Student: The target is a DUF3860 domain-containing protein from Archaea: MGRRWNEERRRNHQQAEWIVAWLRDNGPASIRQIVTALNGAGREVKAHIIQRALLKSPFVAKAGETNLDGEIHSLWVFSAD

The starting binder is an antibody Fv, numbered sequentially along each chain: VH: QVQLVQSGAEVKKPGASVKVSCKASGYTFTILYINWMRQAPGQGLEWMGWIYPNNGNTKYADKFQGRVTFTLDTSISTAYMELSRLRSDDTAVYYCARLIVDEGNTFYWGQGTLVTVSS VL: DVVMTQSPLSLPVTLGQPASISCRSSQSVTDDDGDTYLHWYLQKPGQSPQLLIYKGSNRASGVPDRFSGSGSGTDFTLKISRVEAEDVGVYYCMQSLDLTATFGQGTKLEIK

The two are predicted to dock like this:
């Protein structure tokens, strides 16, 4: 409970901050685009973690769809309101 | 809470350019998707594109690509739309609008700016 | 490109009677989560457009309950249960699924 729980909570918070900050600076974007960008910056985060962070965060919102290489992907944006 | 106040009406000759301003007041300018629309007299609404002030990224409607430019002055929370090589059929009311994502990408509109293009 | 088609384009209505406006899109404006990116605006004479209905069926703040929206996918309807004089203007549907916008041609509502 104590130290390991605090370390996992801190890691999850940091990953959510990376995702939200990246969207604020670069959106709109799909999860695939976020994965590629964060991995390229040495901030490796798996797609399912990004999806969970986007669904939980009050600072991002789903903003429709885009077509990437013939596939439909959800678009996400930073939204503080 | 965000208010959008546009510049006043303009009269231009064919071949000229026009630059319409849109000043945002209220919350944070840098996170607003500022959209531009127009409406010719007696006609419907057309979307022209958007700009994201945080990084200056733009998307232009295909019809206006190459003639429209969106710019910013973030020090005064102002977005600009410049339309070049004006023609008489560019006579319209031009609107800026804030994108509202939580409502499914709706708009909160400025008051509009009449641009008249006549010889 | 999504094409939005409204009918009728002209709608004379007797005061106190119902009105109905149709909007059809050339492709679905509903995403795979069921969120609908179809909205209705009223533009009163000399004014900017104002939001009536968002996401197909949600009334915007301050909009009377005599306005209702319905539909999904490609086929949408705006209804006014009892038309009042203040309802005069041009009604537009708009889709915004891909962070662009496409408007219907507009329906001019007049009291006859």
């Amino acid at each position: 409970m104590g130290r390991r729980w605090n370390e996992e909570r801190r890691r999850n918070h940091q990953q959510a901050e990376w995702i939200v900050a990246w969207l604020r600076d670069n959106g709109p974007a799909s999860i695939r685009q976020i994965v590629t960008a964060l991995n390229g910056a040495g901030r490796e985060v798996k797609a399912h973690i990004i999806q969970r962070a986007l669904l939980k965060s009050p600072f991002v919102a789903k903003a429709g769809e885009t077509n990437l290489d013939g596939e439909i992907h959800s678009l996400w944006v930073f939204s503080a309101d | 809470q965000v208010q959008l106040v546009q510049s006043g009406a303009e009269v231009k000759k064919p071949g000229a350019s026009v630059k319409v301003s849109c000043k945002a007041s209220g919350y944070t300018f840098t996170i607003l998707y500022i959209n531009w629309m127009r409406q010719a007299p007696g006609q419907g609404l057309e979307w022209m594109g958007w700009i994201y002030p945080n990084n200056g990224n733009t998307k232009y409607a295909d019809k206006f690509q190459g003639r429209v430019t969106f710019t910013l002055d973030t020090s005064i929370s102002t977005a600009y739309m410049e339309l070049s090589r004006l023609r008489s059929d560019d006579t319209a009311v031009y609107y800026c609008a804030r994108l509202i994502v939580d409502e499914g990408n709706t708009f909160y509109w400025g008051q509009g700016t009449l641009v008249t293009v006549s010889s | 490109d999504v094409v939005m088609t409204q009918s009728p384009l002209s709608l004379p209505v007797t005061l106190g009677q119902p009105a109905s406006i149709s909007c059809r899109s050339s492709q679905s404006v509903t995403d795979d989560d069921g969120d609908t990116y179809l909205h209705w605006y009223l533009q009163k004479p000399g004014q900017s457009p104002q939001l009536l209905i968002y996401k197909g069926s949600n009334r915007a703040s301050g909009v009377p309950d005599r306005f209702s929206g319905s539909g999904s996918g490609t086929d949408f309807t705006l209804k006014i249960s009892r038309v009042e004089a203040e309802d005069v203007g041009v009604y537009y549907c708009m889709q915004s699924l891909d962070l662009t916008a496409t408007f219907g041609q507009g329906t001019k509502l007049e009291i006859k």

Tutor: All structures and outcomes here are computed predictions, with nothing measured in a lab.

Student: Heavy-chain N54 hydrogen-bonds to the backbone of target R24. Light-chain Y37 lies against target A63 and G64 and bonds to the G64 backbone. How does heavy-chain N54Q with light-chain Y37Q alter the interaction?

Tutor: The predicted interaction is greatly diminished, and the starting design remains the current lead. The mutant has no reliable pose, so contacts cannot tell us which change is responsible.

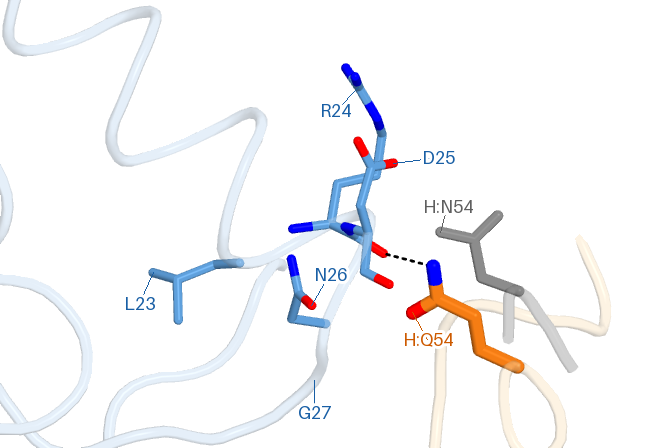
Heavy-chain N54Q near target L23 through G27, with the old side chain gray, the new one orange and target residues blue. In every panel, a dashed line is a polar contact in that particular model; some don't hold up in repeat predictions, and the text doesn't count them.

Student: Heavy-chain N105 hydrogen-bonds to the backbone of target A63. How would N105Y affect binding?

Tutor: It would be expected to weaken it severely, leaving no convincing complex. Tyrosine is probably too large to make the same bond.

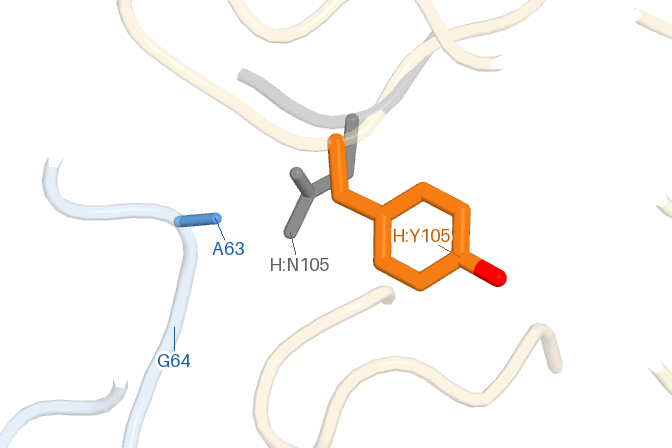
Heavy-chain N105Y beside target A63 and G64.

Student: Heavy-chain N54 bonds to the target R24 backbone. Light-chain D32 bonds through its own backbone to target E65, whose negative charge it shares. Heavy-chain N54R with light-chain D32Y: keep, cut, or indifferent?

Tutor: Keep; predicted binding improves, and this becomes the current lead. Heavy-chain R54 rests against target R24 and D25 and forms a salt bridge with D25, despite R24's positive charge. Light-chain Y32 retains the backbone bond without the like charge. Either the new attraction or the relieved repulsion could account for the gain.

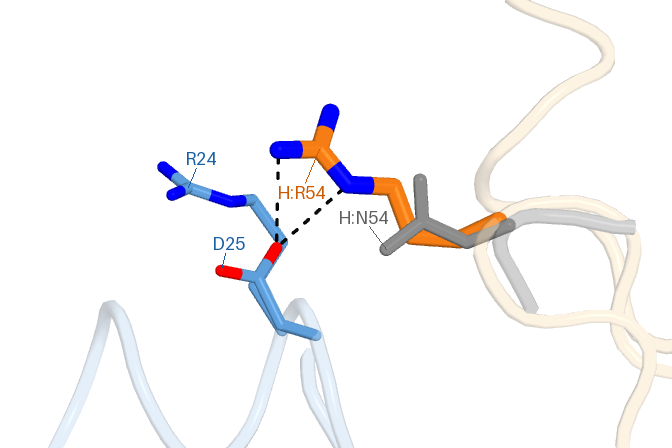
Heavy-chain N54R beside target R24 and D25.

Student: In the current lead, heavy-chain I31 touches target F78 and A80, and heavy-chain Y33 touches target P28 and V77. Is I31P with Y33G an improvement or a regression?

Tutor: A predicted regression. Heavy-chain P31 keeps only target F78, G33 has no lasting contact, and W50 loses target P28. Heavy-chain Y52 picks up target L23, N26 and G27, but that apparently cannot replace the lost packing.

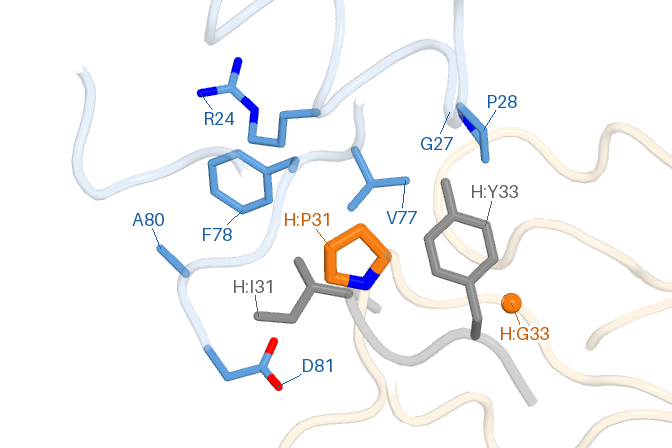
Heavy-chain I31P and Y33G with target residues including P28, V77, F78 and A80.

Student: Light-chain D35 forms a salt bridge with target K62 in the current lead. Does D35N make a weaker binder?

Tutor: Yes, a far weaker one in the prediction, with no dependable pose. Asparagine is nearly the same size but neutral, which suggests that the charge facing target K62 matters.

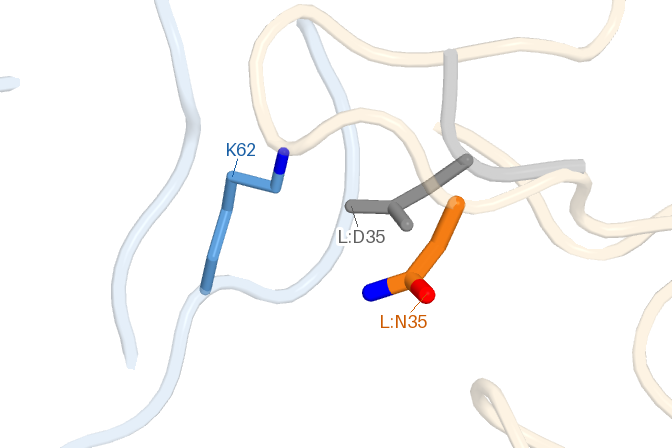
Light-chain D35N overlaid on the current lead's pose, beside target K62.

Student: Return to heavy-chain N105 and its bond to the target A63 backbone. What is the expected outcome of N105V?

Tutor: Likely much impaired relative to the current lead. The binder shifts, and the valine touches target L75 instead. Light-chain D31 loses its packing against target E65, Y32 its bond to E65, and L99 its contact with target A63. Valine's side chain cannot hydrogen-bond, so the asparagine may help hold the wider interface in register.

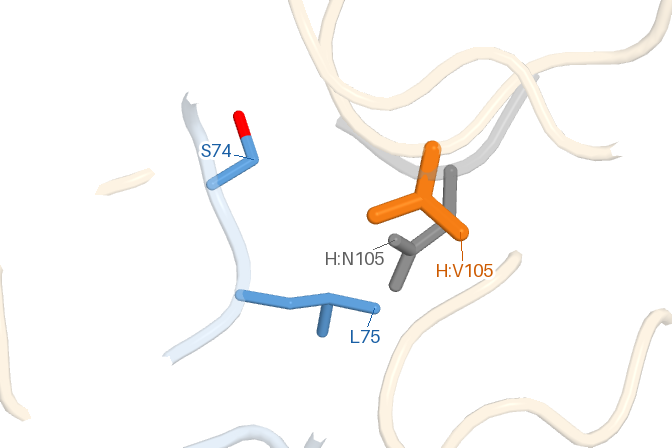
Heavy-chain N105V near target S74 and L75, with the earlier binder overlaid on the new pose.

Student: Heavy-chain Y27 bonds to the backbones of target A80 and D81. Heavy-chain R54 pairs with target D25, while light-chain D31 pairs with target K62 and touches E65. How do heavy-chain Y27K and R54E with light-chain D31K alter the interaction?

Tutor: The modelled interaction is sharply diminished, and the binder cannot be placed with confidence. The charge reversals would turn salt bridges into repulsions, a plausible cause, though losing the tyrosine may also contribute.

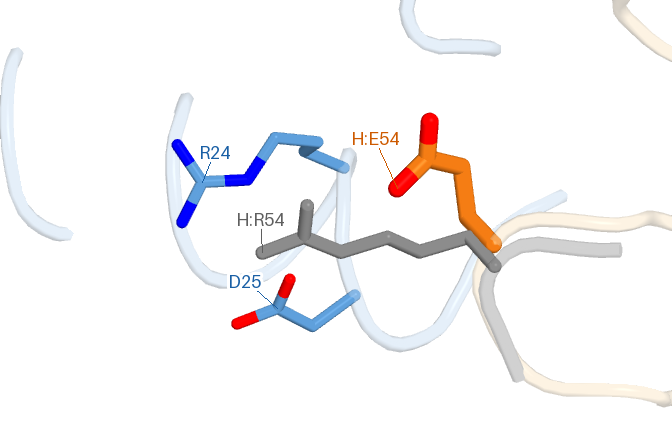
Heavy-chain R54E overlaid on the current lead's pose, beside target R24 and D25.

Student: Heavy-chain Y33 sits against target P28 and V77, and light-chain D35 pairs with target K62. What would heavy-chain Y33F with light-chain D35E do?

Tutor: They would greatly weaken predicted binding, and no trustworthy pose emerges. Both look conservative: one removes a hydroxyl, and the other lengthens an acid by a carbon. Exact geometry may matter at either site, but their effects cannot be separated.

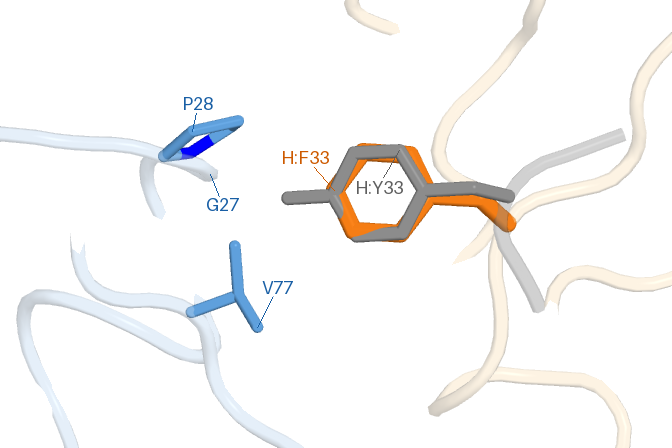
Heavy-chain Y33F beside target G27, P28 and V77.

Student: Heavy-chain W50 touches target P28, heavy-chain N57 bonds to the target G27 backbone, and the backbone of light-chain Y32 bonds to target E65. What is your call on heavy-chain W50L and N57L with light-chain Y32F?

Tutor: Cut; computed binding is far worse, with no settled pose. The leucines remove a broad ring suited to packing against proline and an amide able to hydrogen-bond. Those are plausible costs, although no change is isolated here.

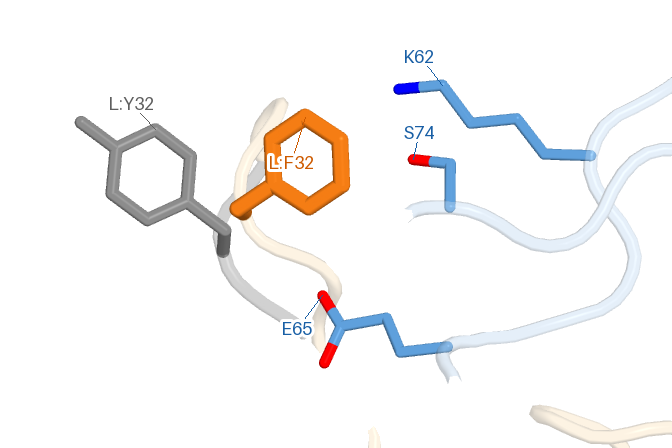
Light-chain Y32F near target K62, E65 and S74.

Student: Heavy-chain N55 bonds to the target D25 backbone, and light-chain Y37 covers target A63 and G64, bonding to the latter. Is heavy-chain N55L with light-chain Y37L an improvement or a regression?

Tutor: A large predicted regression, without a credible complex to inspect. Leucine side chains cannot supply either hydrogen bond, so polar groups on the target backbone may go unpartnered.

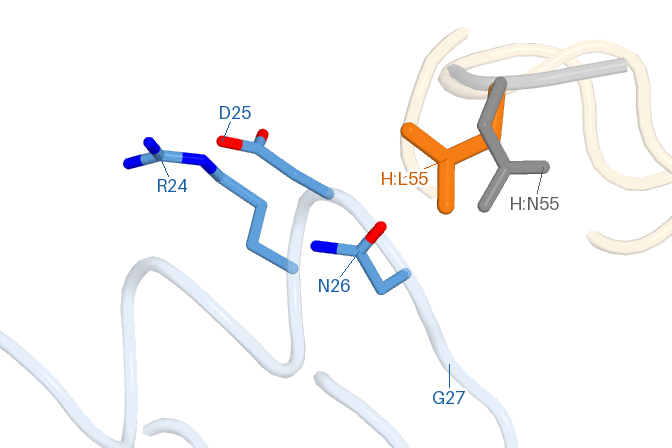
Heavy-chain N55L overlaid on the current lead's pose, near target R24 through G27.

Student: Heavy-chain R54 lies against target R24 and forms a salt bridge with D25. I wonder whether R54K makes a weaker binder.

Tutor: Not weaker, just about equivalent in the prediction, so the current lead keeps arginine. Lysine reproduces the packing and the salt bridge, suggesting that either long, positive side chain serves.

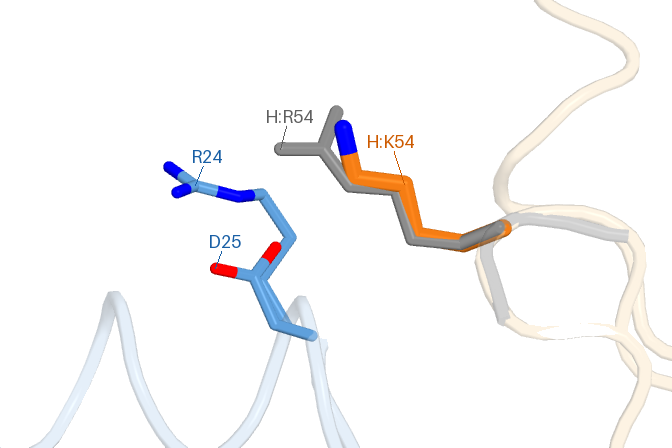
Heavy-chain R54K beside target R24 and D25.

Student: Heavy-chain W50 rests on target P28, and heavy-chain N105 bonds to the target A63 backbone. Report the expected outcome of W50V with N105I.

Tutor: Likely severely impaired, and the pose is uncertain. Isoleucine lacks the amide, like the earlier replacements at heavy-chain 105, and shrinking the tryptophan may add to the damage.

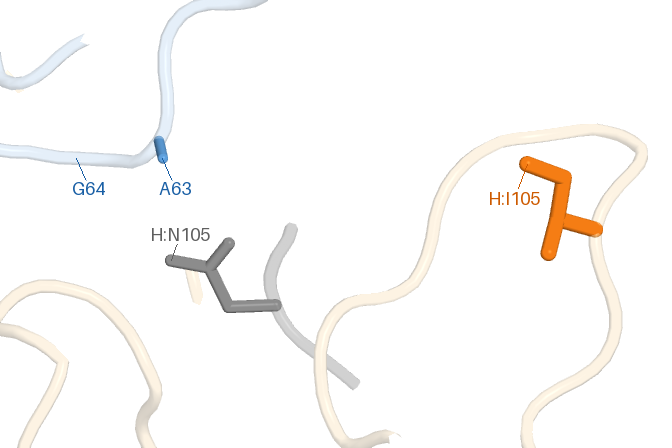
Heavy-chain N105I overlaid on the current lead's pose, beside target A63 and G64.

Student: Light-chain L99 nestles among target P28, A63 and L75. How does L99I alter the interaction?

Tutor: The predicted interaction is greatly diminished, with no reliable contacts to read. Isoleucine is just as large and similarly hydrophobic but branches nearer the backbone, so this spot probably selects for shape.

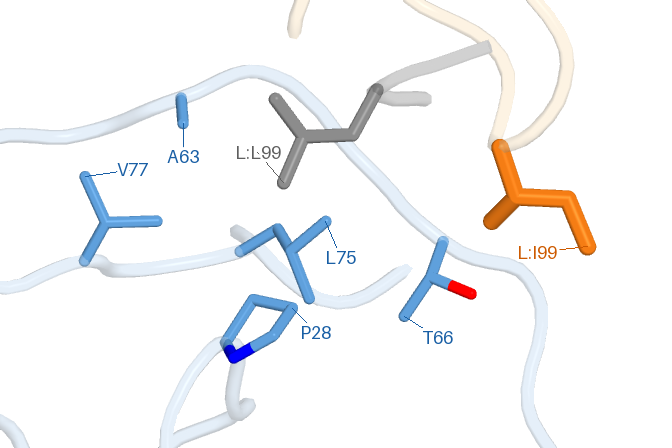
Light-chain L99I overlaid on the current lead's pose, among target P28, A63, T66, L75 and V77.

Student: Heavy-chain N55 bonds to the target D25 backbone, light-chain D31 pairs with target K62, and light-chain D98 only grazes target E65 and L75. How would heavy-chain N55W with light-chain D31T and D98F affect binding?

Tutor: They would be expected to weaken it greatly, and no clear pose remains. Added bulk, a lost hydrogen bond or a lost salt bridge could each be responsible.

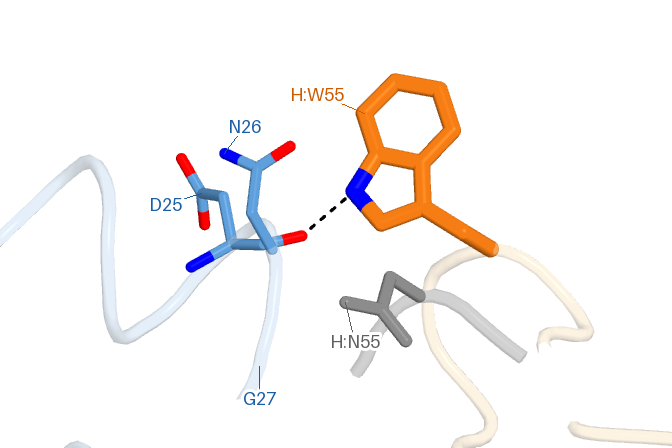
Heavy-chain N55W beside target D25, N26 and G27.

Student: Heavy-chain I31 touches target F78 and A80. Light-chain Y32 has its backbone bond to target E65, which light-chain D98 hardly reaches. Heavy-chain I31D with light-chain Y32S and D98N: keep, cut, or indifferent?

Tutor: Keep; modelled binding improves, and this mutant becomes the current lead. Heavy-chain D31 forms a salt bridge with target R24 while still touching F78. Light-chain S32 keeps the backbone bond and adds a side-chain bond to target E65. Light-chain N98 lies against target G64, bonds backbone to backbone with A63, and bonds to the E65 backbone.

Elsewhere, heavy-chain D102 gains a bond to target S79, while heavy-chain V101 leaves target A63 and light-chain L97 leaves target E65. Better polar pairing, with less negative charge near E65, probably outweighs those losses, but the credit belongs to the changes as a set.

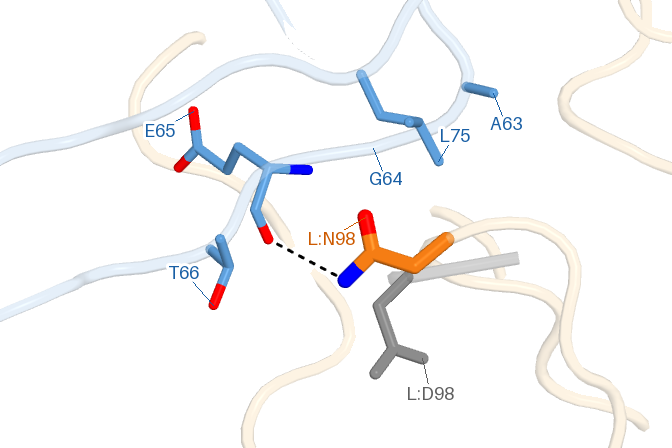
Light-chain D98N near target A63 through T66 and L75.

Student: Heavy-chain L32 makes no consistent contact with the target. Is L32Y an improvement or a regression?

Tutor: A predicted improvement, and it joins the current lead. The tyrosine lies against target A80 and D81 and hydrogen-bonds to D81. Heavy-chain D31 gains packing against target A80, and heavy-chain Y52 against target R24, although heavy-chain R98 loses its salt bridge with target D81. The longer, hydroxyl-tipped side chain seems to span a gap that leucine cannot.

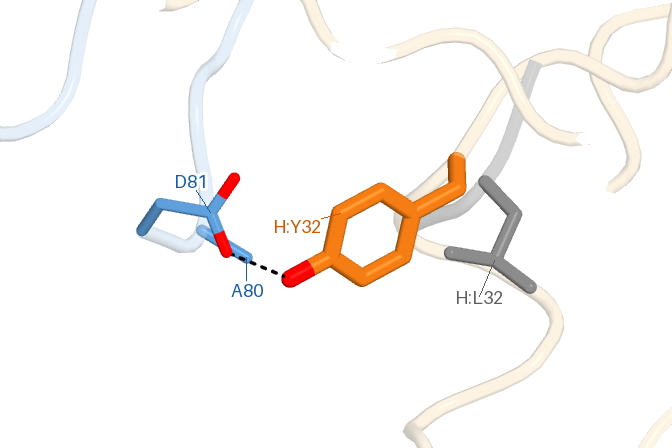
Heavy-chain L32Y beside target A80 and D81.

Student: Which design is best overall?

Tutor: That mutant, which is predicted to bind far better than the start. It carries heavy-chain I31D, L32Y and N54R with light-chain D32S and D98N: VH: QVQLVQSGAEVKKPGASVKVSCKASGYTFTDYYINWMRQAPGQGLEWMGWIYPRNGNTKYADKFQGRVTFTLDTSISTAYMELSRLRSDDTAVYYCARLIVDEGNTFYWGQGTLVTVSS VL: DVVMTQSPLSLPVTLGQPASISCRSSQSVTDSDGDTYLHWYLQKPGQSPQLLIYKGSNRASGVPDRFSGSGSGTDFTLKISRVEAEDVGVYYCMQSLNLTATFGQGTKLEIK

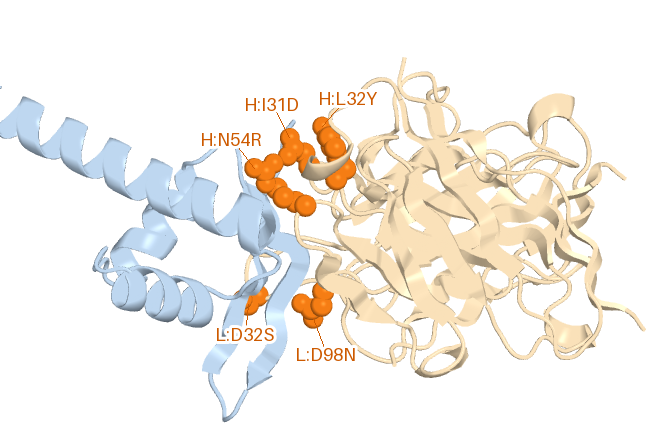
The whole final complex, with the target pale blue, the binder pale orange and side chains that differ from the start as orange spheres.

Student: What does this target want from a binder?

Tutor: The predictions favor hydrogen-bond partners for its exposed backbone. Heavy-chain Y52, N55 and N57 serve the target stretch from R24 to G27, while heavy-chain N105 and light-chain Y37 and N98 serve target K62 to E65. The evidence is most direct for heavy-chain N105. Between these stretches, they favor closely fitted packing around target P28, from aromatic heavy-chain Y33 and W50 and from light-chain L99.

Around that core, they favor matched charges: light-chain aspartates at 31, 33 and 35 near target K62, and arginine or lysine at heavy-chain 54 for target D25. Tyrosine at heavy-chain 32 extends the interface toward target A80 and D81. Aspartate at heavy-chain 31 for target R24, and neutral polar residues at light-chain 32 and 98 beside target E65, also fare well, though only as parts of combined mutants.

The predictions argue against replacing backbone-binding side chains with hydrophobic ones, stripping the rings from around target P28, or removing negative charge near target K62. They also warn against assuming that a similar residue is safe, since light-chain D35N and L99I each sharply reduce predicted binding on their own.